# Shaping a minibinder for a DUF1642 domain-containing protein

A tryptophan on a target helix is the most distinctive residue of this site, which also offers leucines, phenylalanines and many acidic side chains. The target is a DUF1642 domain-containing protein from unclassified Theionarchaea, and the sequence shown may be one domain of it.

Target sequence: MSKRIVPDTMKLPKVNKDQLIWALEDINGLDEYYLDLETGEIVSNFEDLLAELGIEEEDLESERYWYITPISSQEGYNFMVEFIETVEDEELKRRLTIAINGRGAFRMFKATLSEYPEERERWFKFHDTKMEEYADEWLEDVALTLKSRE

Starting minibinder, 92 residues: MTEEEREILEKVREDIDKELRRLLYAHNPFMAKHGISVETYRRIAGKQKPKLYRQYFDRYGWPDFPGAEDARLEIFDEIFEEIFDELKEERQ

Computed backbone of the complex, before any changes:
Amino acid sequence: MSKRIVPDTMKLPKVNKDQLIWALEDINGLDEYYLDLETGEIVSNFEDLLAELGIEEEDLESERYWYITPISSQEGYNFMVEFIETVEDEELKRRLTIAINGRGAFRMFKATLSEYPEERERWFKFHDTKMEEYADEWLEDVALTLKSRE
Amino acid sequence: MTEEEREILEKVREDIDKELRRLLYAHNPFMAKHGISVETYRRIAGKQKPKLYRQYFDRYGWPDFPGAEDARLEIFDEIFEEIFDELKEERQ
């Protein structure tokens, strides 16, 4: 069936990946984020922003807007596990492994890295790359889902 | 304040400046495209400061000490205003 076949070209407009990544990382859930399927822009349900854009909150429920589910805590944890596997300094690797297996894994991981500036910078770049890959896969999944609806 | 605490806050300032600048500059073209003035953008982002701080900077794992959180929030507010002053100049 043509609706289930990945198209040669994506039908989505160009999306600002920095904005998408911002929405995907909003694990606190204070706002909800939506992809505008007509423009490729990311909007939140923050009422002051909606007012400036001339968008009614009920419009976000329409087929034009696609809700953006944030990355889960487990997925974020898995990035830390993957990073630790790349660490060559055995002392640091041991310390990071201990950090993520205890309470406050994210906080302890970052606190441990703060003592190793070069590895901390490498983690930020690693995490950025993982989030870019995640965003690309997310967009592909959206495109496939939309195609299946046709 | 100890020398160690001052060194920690210097790193805090570097980290906040890098990340907050990236985030606010990345959204500025969207705001401009939709006719949202820098003043209006600052007001919208200003209402989101607690969320911005928690989402991006609470995760940095900076070493703690008495008064550290207050100092970090003060640094955040200073850099936030510096960035918007720059954006205002860029749009003129």

The binder meets the target mainly through its first two helices. Each effect reported here rests on a computed assessment of a predicted interface; neither structures nor outcomes are measured. Every mutant is made from, and compared with, the best design so far, called the parent.

## Helix contacts around the target's Trp22 and Glu41

What does H34L do in the binder's first helix, where His34 hydrogen-bonds to the target's Glu41 and rests against its Leu53? The mutant comes out far behind in the prediction and is set aside. It has no reliable modelled position on the target. Leucine cannot hydrogen-bond through its side chain, which may leave the glutamate short of a partner.

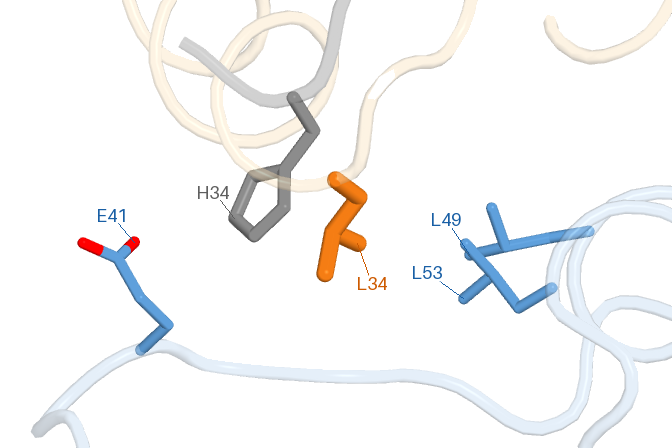
H34L with the target's Glu41, Leu49 and Leu53, showing the old side chain in gray, the new one in orange and target residues in blue. Here and below, any dashes link polar atoms that lie close in one sampled model; some don't hold up in repeat predictions, and the text doesn't count them.

How does H27Y fare, given that the binder's His27, also in the first helix, lies against the target's Gln19 and Trp22? It comes out ahead in the prediction and becomes the parent. Tyr27 keeps the Gln19 contact, while the binder's Gln55 now touches Trp22. The longer, hydroxyl-tipped ring may fit this partly polar surface better.

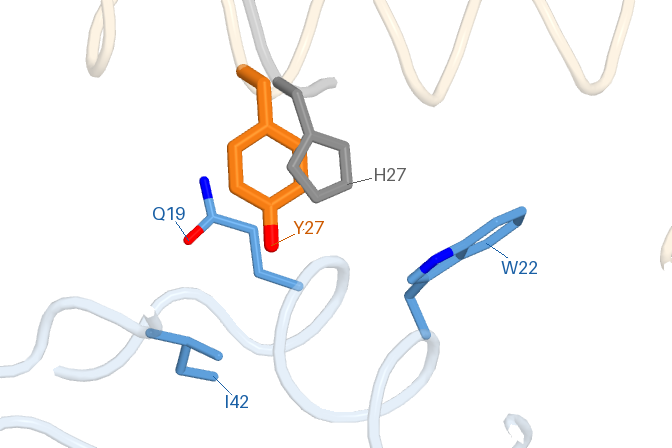
H27Y beside the target's Gln19, Trp22 and Ile42.

What follows from Q48R/L52E in the second helix? The binder's Gln48 hydrogen-bonds to the target's Asp31 and touches its Phe46, while the binder's Leu52 leans on the target's Trp22. The pair falls far behind, with no dependable placement. A charge against the tryptophan could be costly, as could arginine's extra length, but the effects cannot be separated.

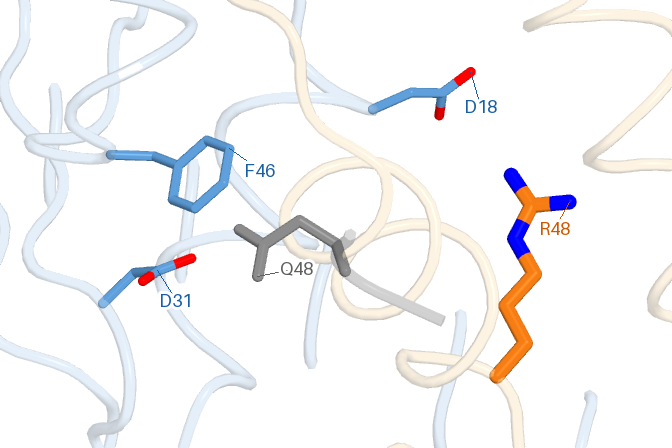
Q48R, laid onto the earlier design's pose, with the target's Asp18, Asp31 and Phe46.

What happens when Y27N shrinks the binder residue resting on the target's Gln19? The prediction is about level, so tyrosine stays. Asn27 hydrogen-bonds to Gln19, suggesting that a polar interaction can stand in for ring packing in this parent.

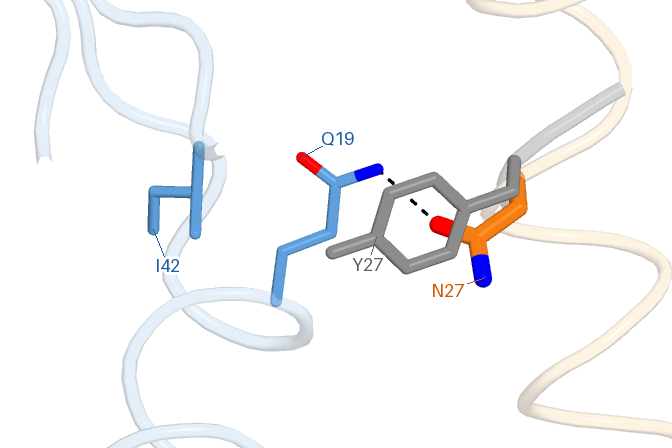
Y27N with the target's Gln19 and Ile42.

How does the first helix respond to F30H, where the binder's Phe30 covers the target's Glu41, Val43 and Leu53? This mutant lands far behind the parent, and no convincing complex emerges. Histidine is probably too polar for a patch containing valine and leucine.

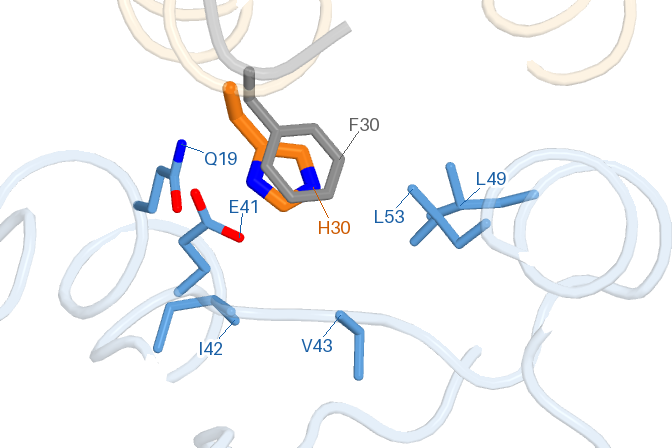
F30H among target residues including Glu41, Val43, Leu49 and Leu53.

## The target's Asn28 loop and the helix before it

Does R54Q matter, when the binder's Arg54 in the second helix only grazes the target's Asn28? It comes out about even and is not kept. Gln54 makes no lasting contact, and the binder's Gln55 trades packing against the target's Trp22 for a hydrogen bond to its Asp26. The arginine seems to contribute little in this parent.

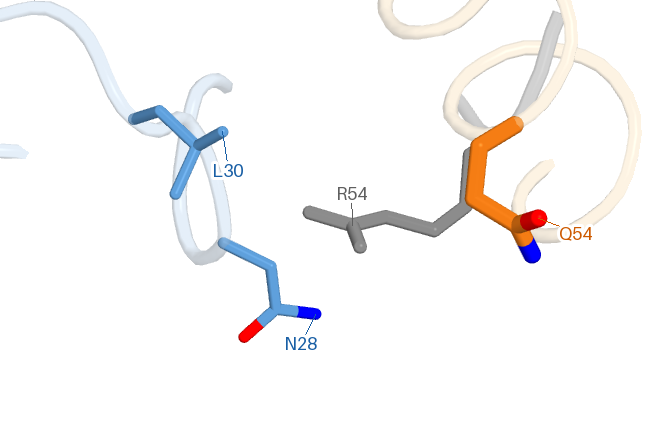
R54Q near the target's Asn28 and Leu30.

What about Y27L, which replaces the binder's tyrosine against the target's Gln19 with a pure hydrocarbon? The prediction puts it far behind and cannot place it with confidence. Since histidine, tyrosine and asparagine are all accommodated, this position appears to need a group that can hydrogen-bond, although leucine's shape may also matter.

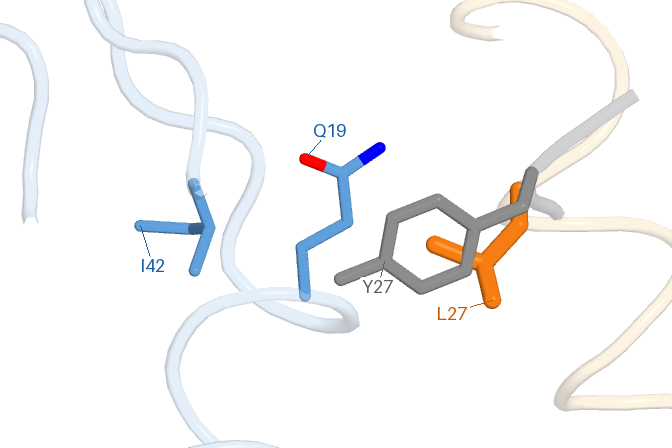
Y27L next to the target's Gln19 and Ile42.

Next door, the binder's Ala26 just brushes the target's Gln19, so what does A26Q do? It comes out far behind, without a trustworthy bound arrangement. A likely explanation is that the first helix passes too close to the target here to admit a long side chain.

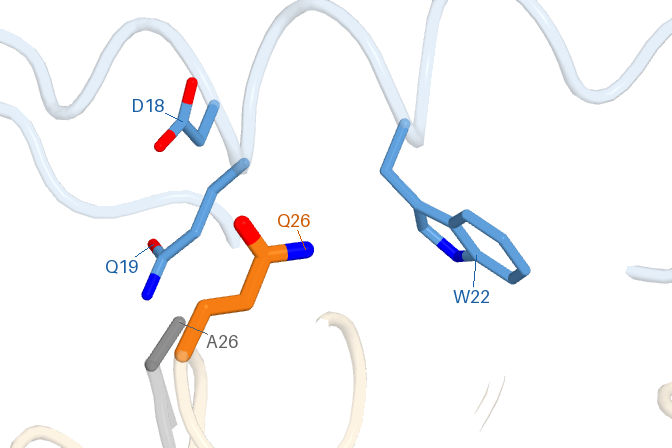
A26Q with the target's Asp18, Gln19 and Trp22.

What is the effect of making the second helix more hydrophobic with Q48F/Q55I? The binder's Gln48 engages the target's Asp31 and Phe46, and its Gln55 touches the target's Trp22. The mutant trails far behind in the prediction and has no settled position. Both mutants at binder position 48 remove the amide that bonds to Asp31, a plausible shared cause, but each carries another mutation.

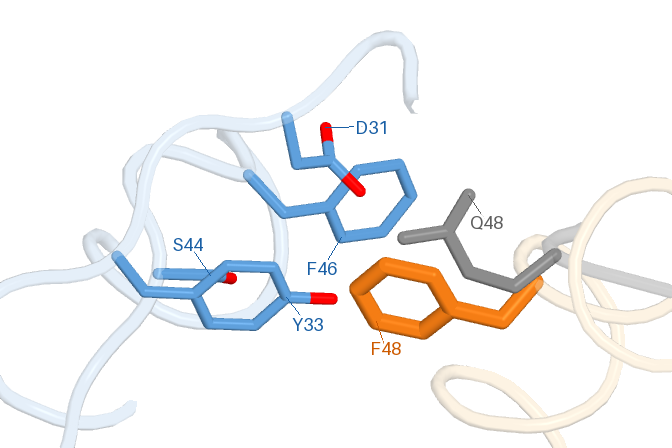
Q48F with the target's Asp31, Tyr33, Ser44 and Phe46.

## The charged flanks

Where does K11Y/Y27E rank? In the first helix, the binder's Lys11 forms a salt bridge with the target's Glu121 but sits near its like-charged Arg120; the binder's Tyr27 touches the target's Gln19. The pair draws roughly level, and the parent stays. Tyr11 reaches the target's Pro117 and Glu27 still meets Gln19, while the binder's Pro63 leaves the target's Ser114. This fits a tolerance for polar residues at position 27, though the mutations could offset each other.

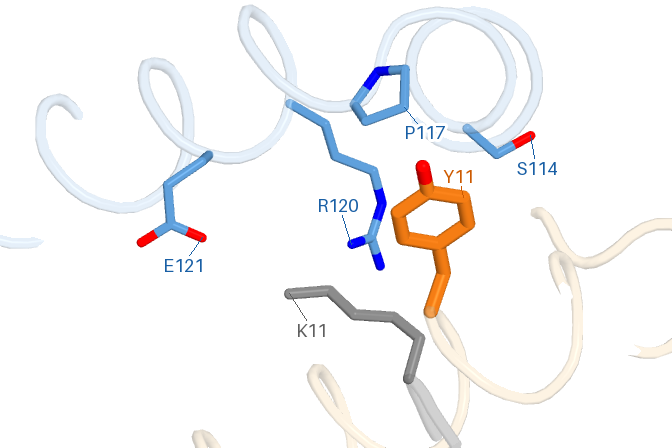
K11Y beside the target's Ser114, Pro117, Arg120 and Glu121.

What changes with R22M, which removes the charge from a first-helix arginine in marginal contact with the target's Asp18? The prediction hardly moves, and arginine is retained. The methionine finds no steady partner, so this parent probably depends little on the position.

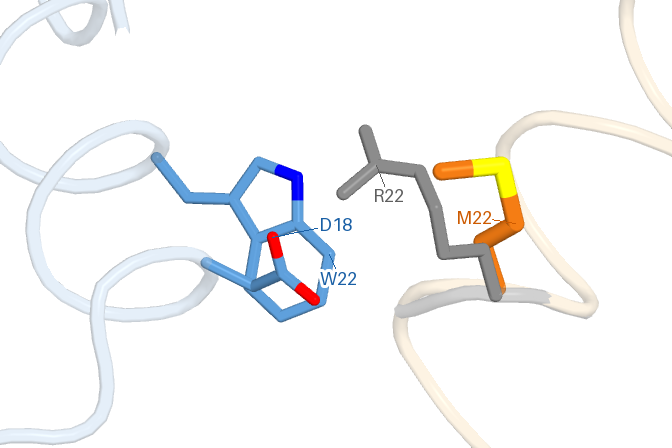
R22M near the target's Asp18 and Trp22.

How does K11I fare, removing both the lysine's attraction to the target's Glu121 and its repulsion from the target's Arg120? It comes out neither ahead nor behind and is not carried forward. Ile11 only skims Arg120, and the binder's Arg22 gains a salt bridge to the target's Asp128. The electrostatic gains and losses may roughly cancel.

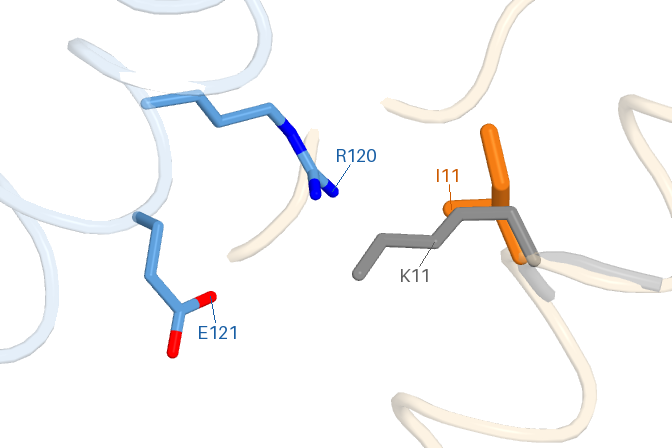
K11I with the target's Arg120 and Glu121.

What if D15R/K47D reverses a charge on each helix? The binder's Asp15 pairs with the target's Arg120, close to its Glu121, while the binder's Lys47 pairs with the target's Asp48 and lies along its Phe46. The mutant drops far behind, and its placement is uncertain. Both salt bridges would become like-charge encounters, a likely cause, though neither mutation is tested alone.

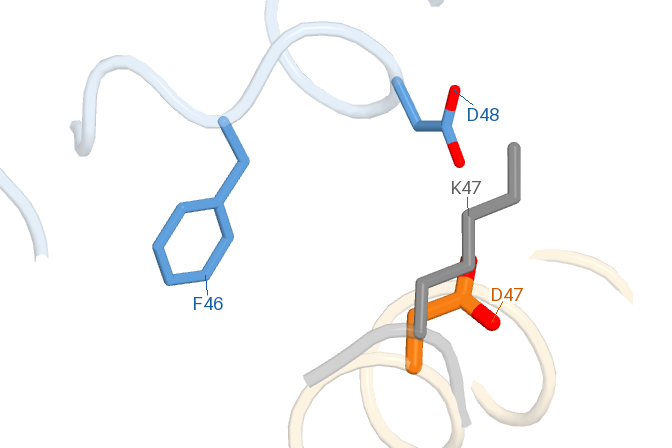
K47D beside the target's Phe46 and Asp48.

## The hydrophobic patches and their neighbours

Does side-chain branching matter in L52I, where the binder's Leu52 meets the target's Trp22? This mutant comes out far ahead in the prediction and is the new parent. Ile52 touches the same tryptophan, and the binder's Pro63 loses contact with the target's Ser114. These contacts do not explain the gain; isoleucine may simply fit the ring more closely.

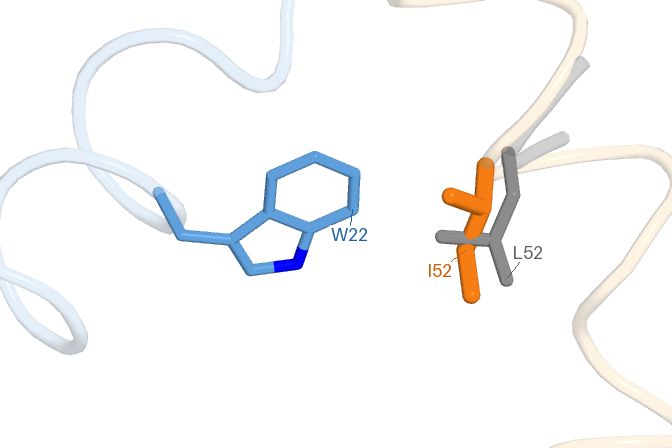
L52I against the target's Trp22.

What does F30M do to the binder's contact with the target's Glu41, Val43 and Leu53? The prediction places it far ahead, so it joins H27Y and L52I in the parent. Met30 keeps Glu41 and Leu53 but not Val43, and the binder's Ile44 gains contact with the target's Leu49. Methionine is less polar than histidine and more flexible than phenylalanine, which may let both helices settle onto the patch.

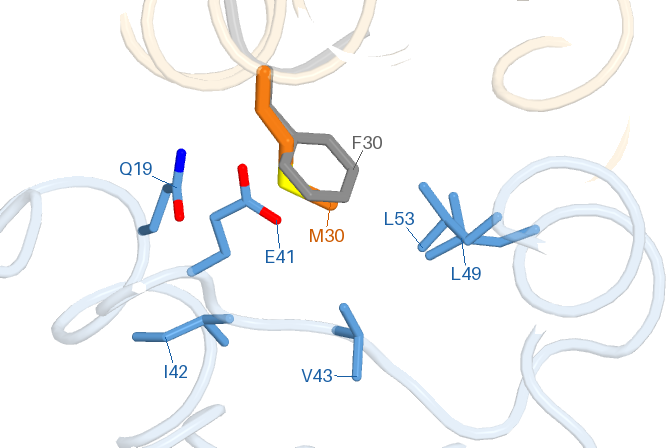
F30M among target residues including Glu41, Val43, Leu49 and Leu53.

How does this parent take D15E/Y27N? Its Asp15 pairs with the target's Arg120, and its Tyr27 now hydrogen-bonds to the backbone of the target's Ile42 as well as touching Gln19. The mutant comes out far behind and is dropped. Glu15 keeps the salt bridge and Asn27 bonds to Gln19, but the Ile42 bond is gone. The binder's Ala26 also loses a backbone hydrogen bond to Gln19, and its Met30 leaves the target's Leu53. Y27N was neutral earlier, so tyrosine may matter more in this parent, or the longer Glu15 may be responsible.

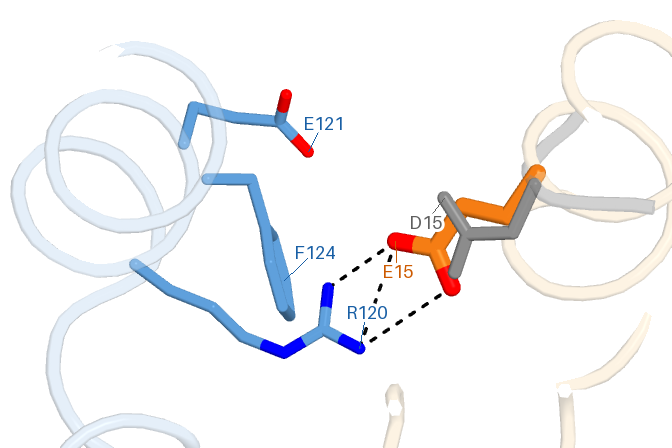
D15E with the target's Arg120, Glu121 and Phe124.

What comes of M31R, at the first-helix methionine that rests on the target's Leu49? It ends up far behind the parent, with no well-defined complex. Pressing a charged group against leucine probably strips away water without supplying a partner in return.

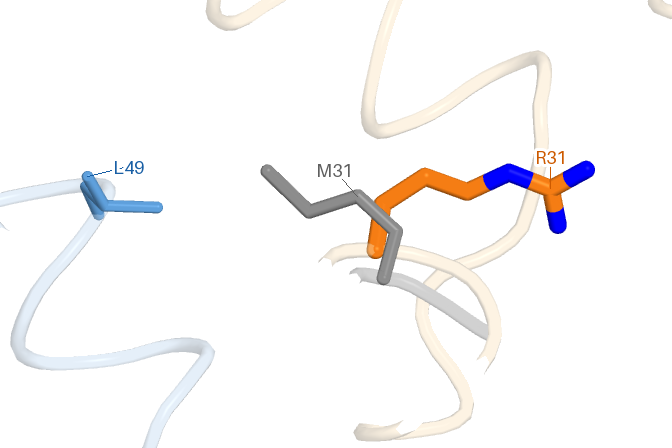
M31R beside the target's Leu49.

How does Y56I/R59K affect the second helix? The binder's Tyr56 touches the target's Trp22, and its Arg59 forms salt bridges with the target's Glu25 and Asp128. The pair comes out ahead in the prediction, and both mutations are kept. Ile56 stays on Trp22, while Lys59 retains the bridges and adds a backbone hydrogen bond to the target's Lys110 and contact with its Phe124. Among other shifts, the binder's Gln55 bonds to the Trp22 backbone, and its Lys51 lets go of the target's Asp26 and Leu30. The helix may sit more snugly, but neither mutation can be credited alone.

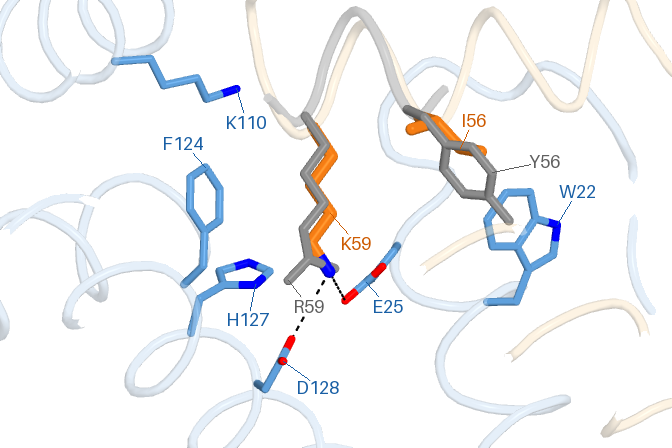
Y56I/R59K with target residues including Trp22, Glu25, Lys110, Phe124 and Asp128.

## The whole interface

The best design carries H27Y/F30M/L52I/Y56I/R59K and comes out far ahead of the start in the prediction.

Its sequence: MTEEEREILEKVREDIDKELRRLLYAYNPMMAKHGISVETYRRIAGKQKPKIYRQIFDKYGWPDFPGAEDARLEIFDEIFEEIFDELKEERQ

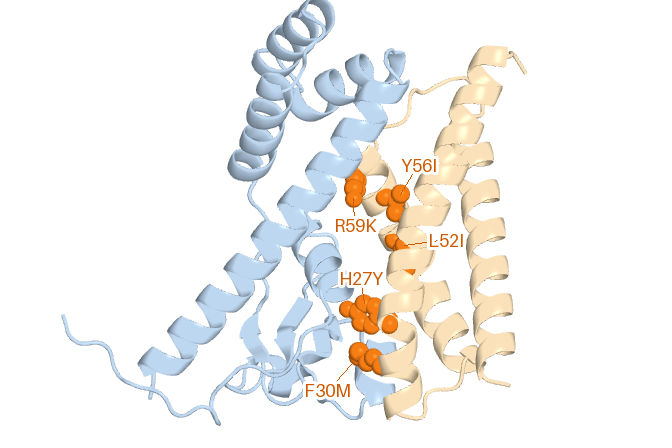
The final complex, with the target pale blue, the binder pale orange and the side chains of H27Y/F30M/L52I/Y56I/R59K as orange spheres.

The predictions favor nonpolar side chains on two target patches. Against the target's Trp22, they prefer isoleucine at binder position 52, with Ile56 favored in company with Lys59. Against the target's Leu49 and Leu53, they favor flexible methionines at binder positions 30 and 31.

Around these patches, the favored binder keeps its polar partners: Tyr27 for the target's Gln19 and Ile42 backbone, His34 for its Glu41 and, less certainly, Gln48 for its Asp31. It also keeps Asp15 and Lys47 facing opposite charges, and a small residue at position 26. Binder positions 11, 22 and 54 tolerate the substitutions tried.

The predictions argue against polar or charged groups on the hydrophobic patches, leucine at binder positions 27 and 34, extra bulk at position 26, and reversing the charges at positions 15 and 47 together.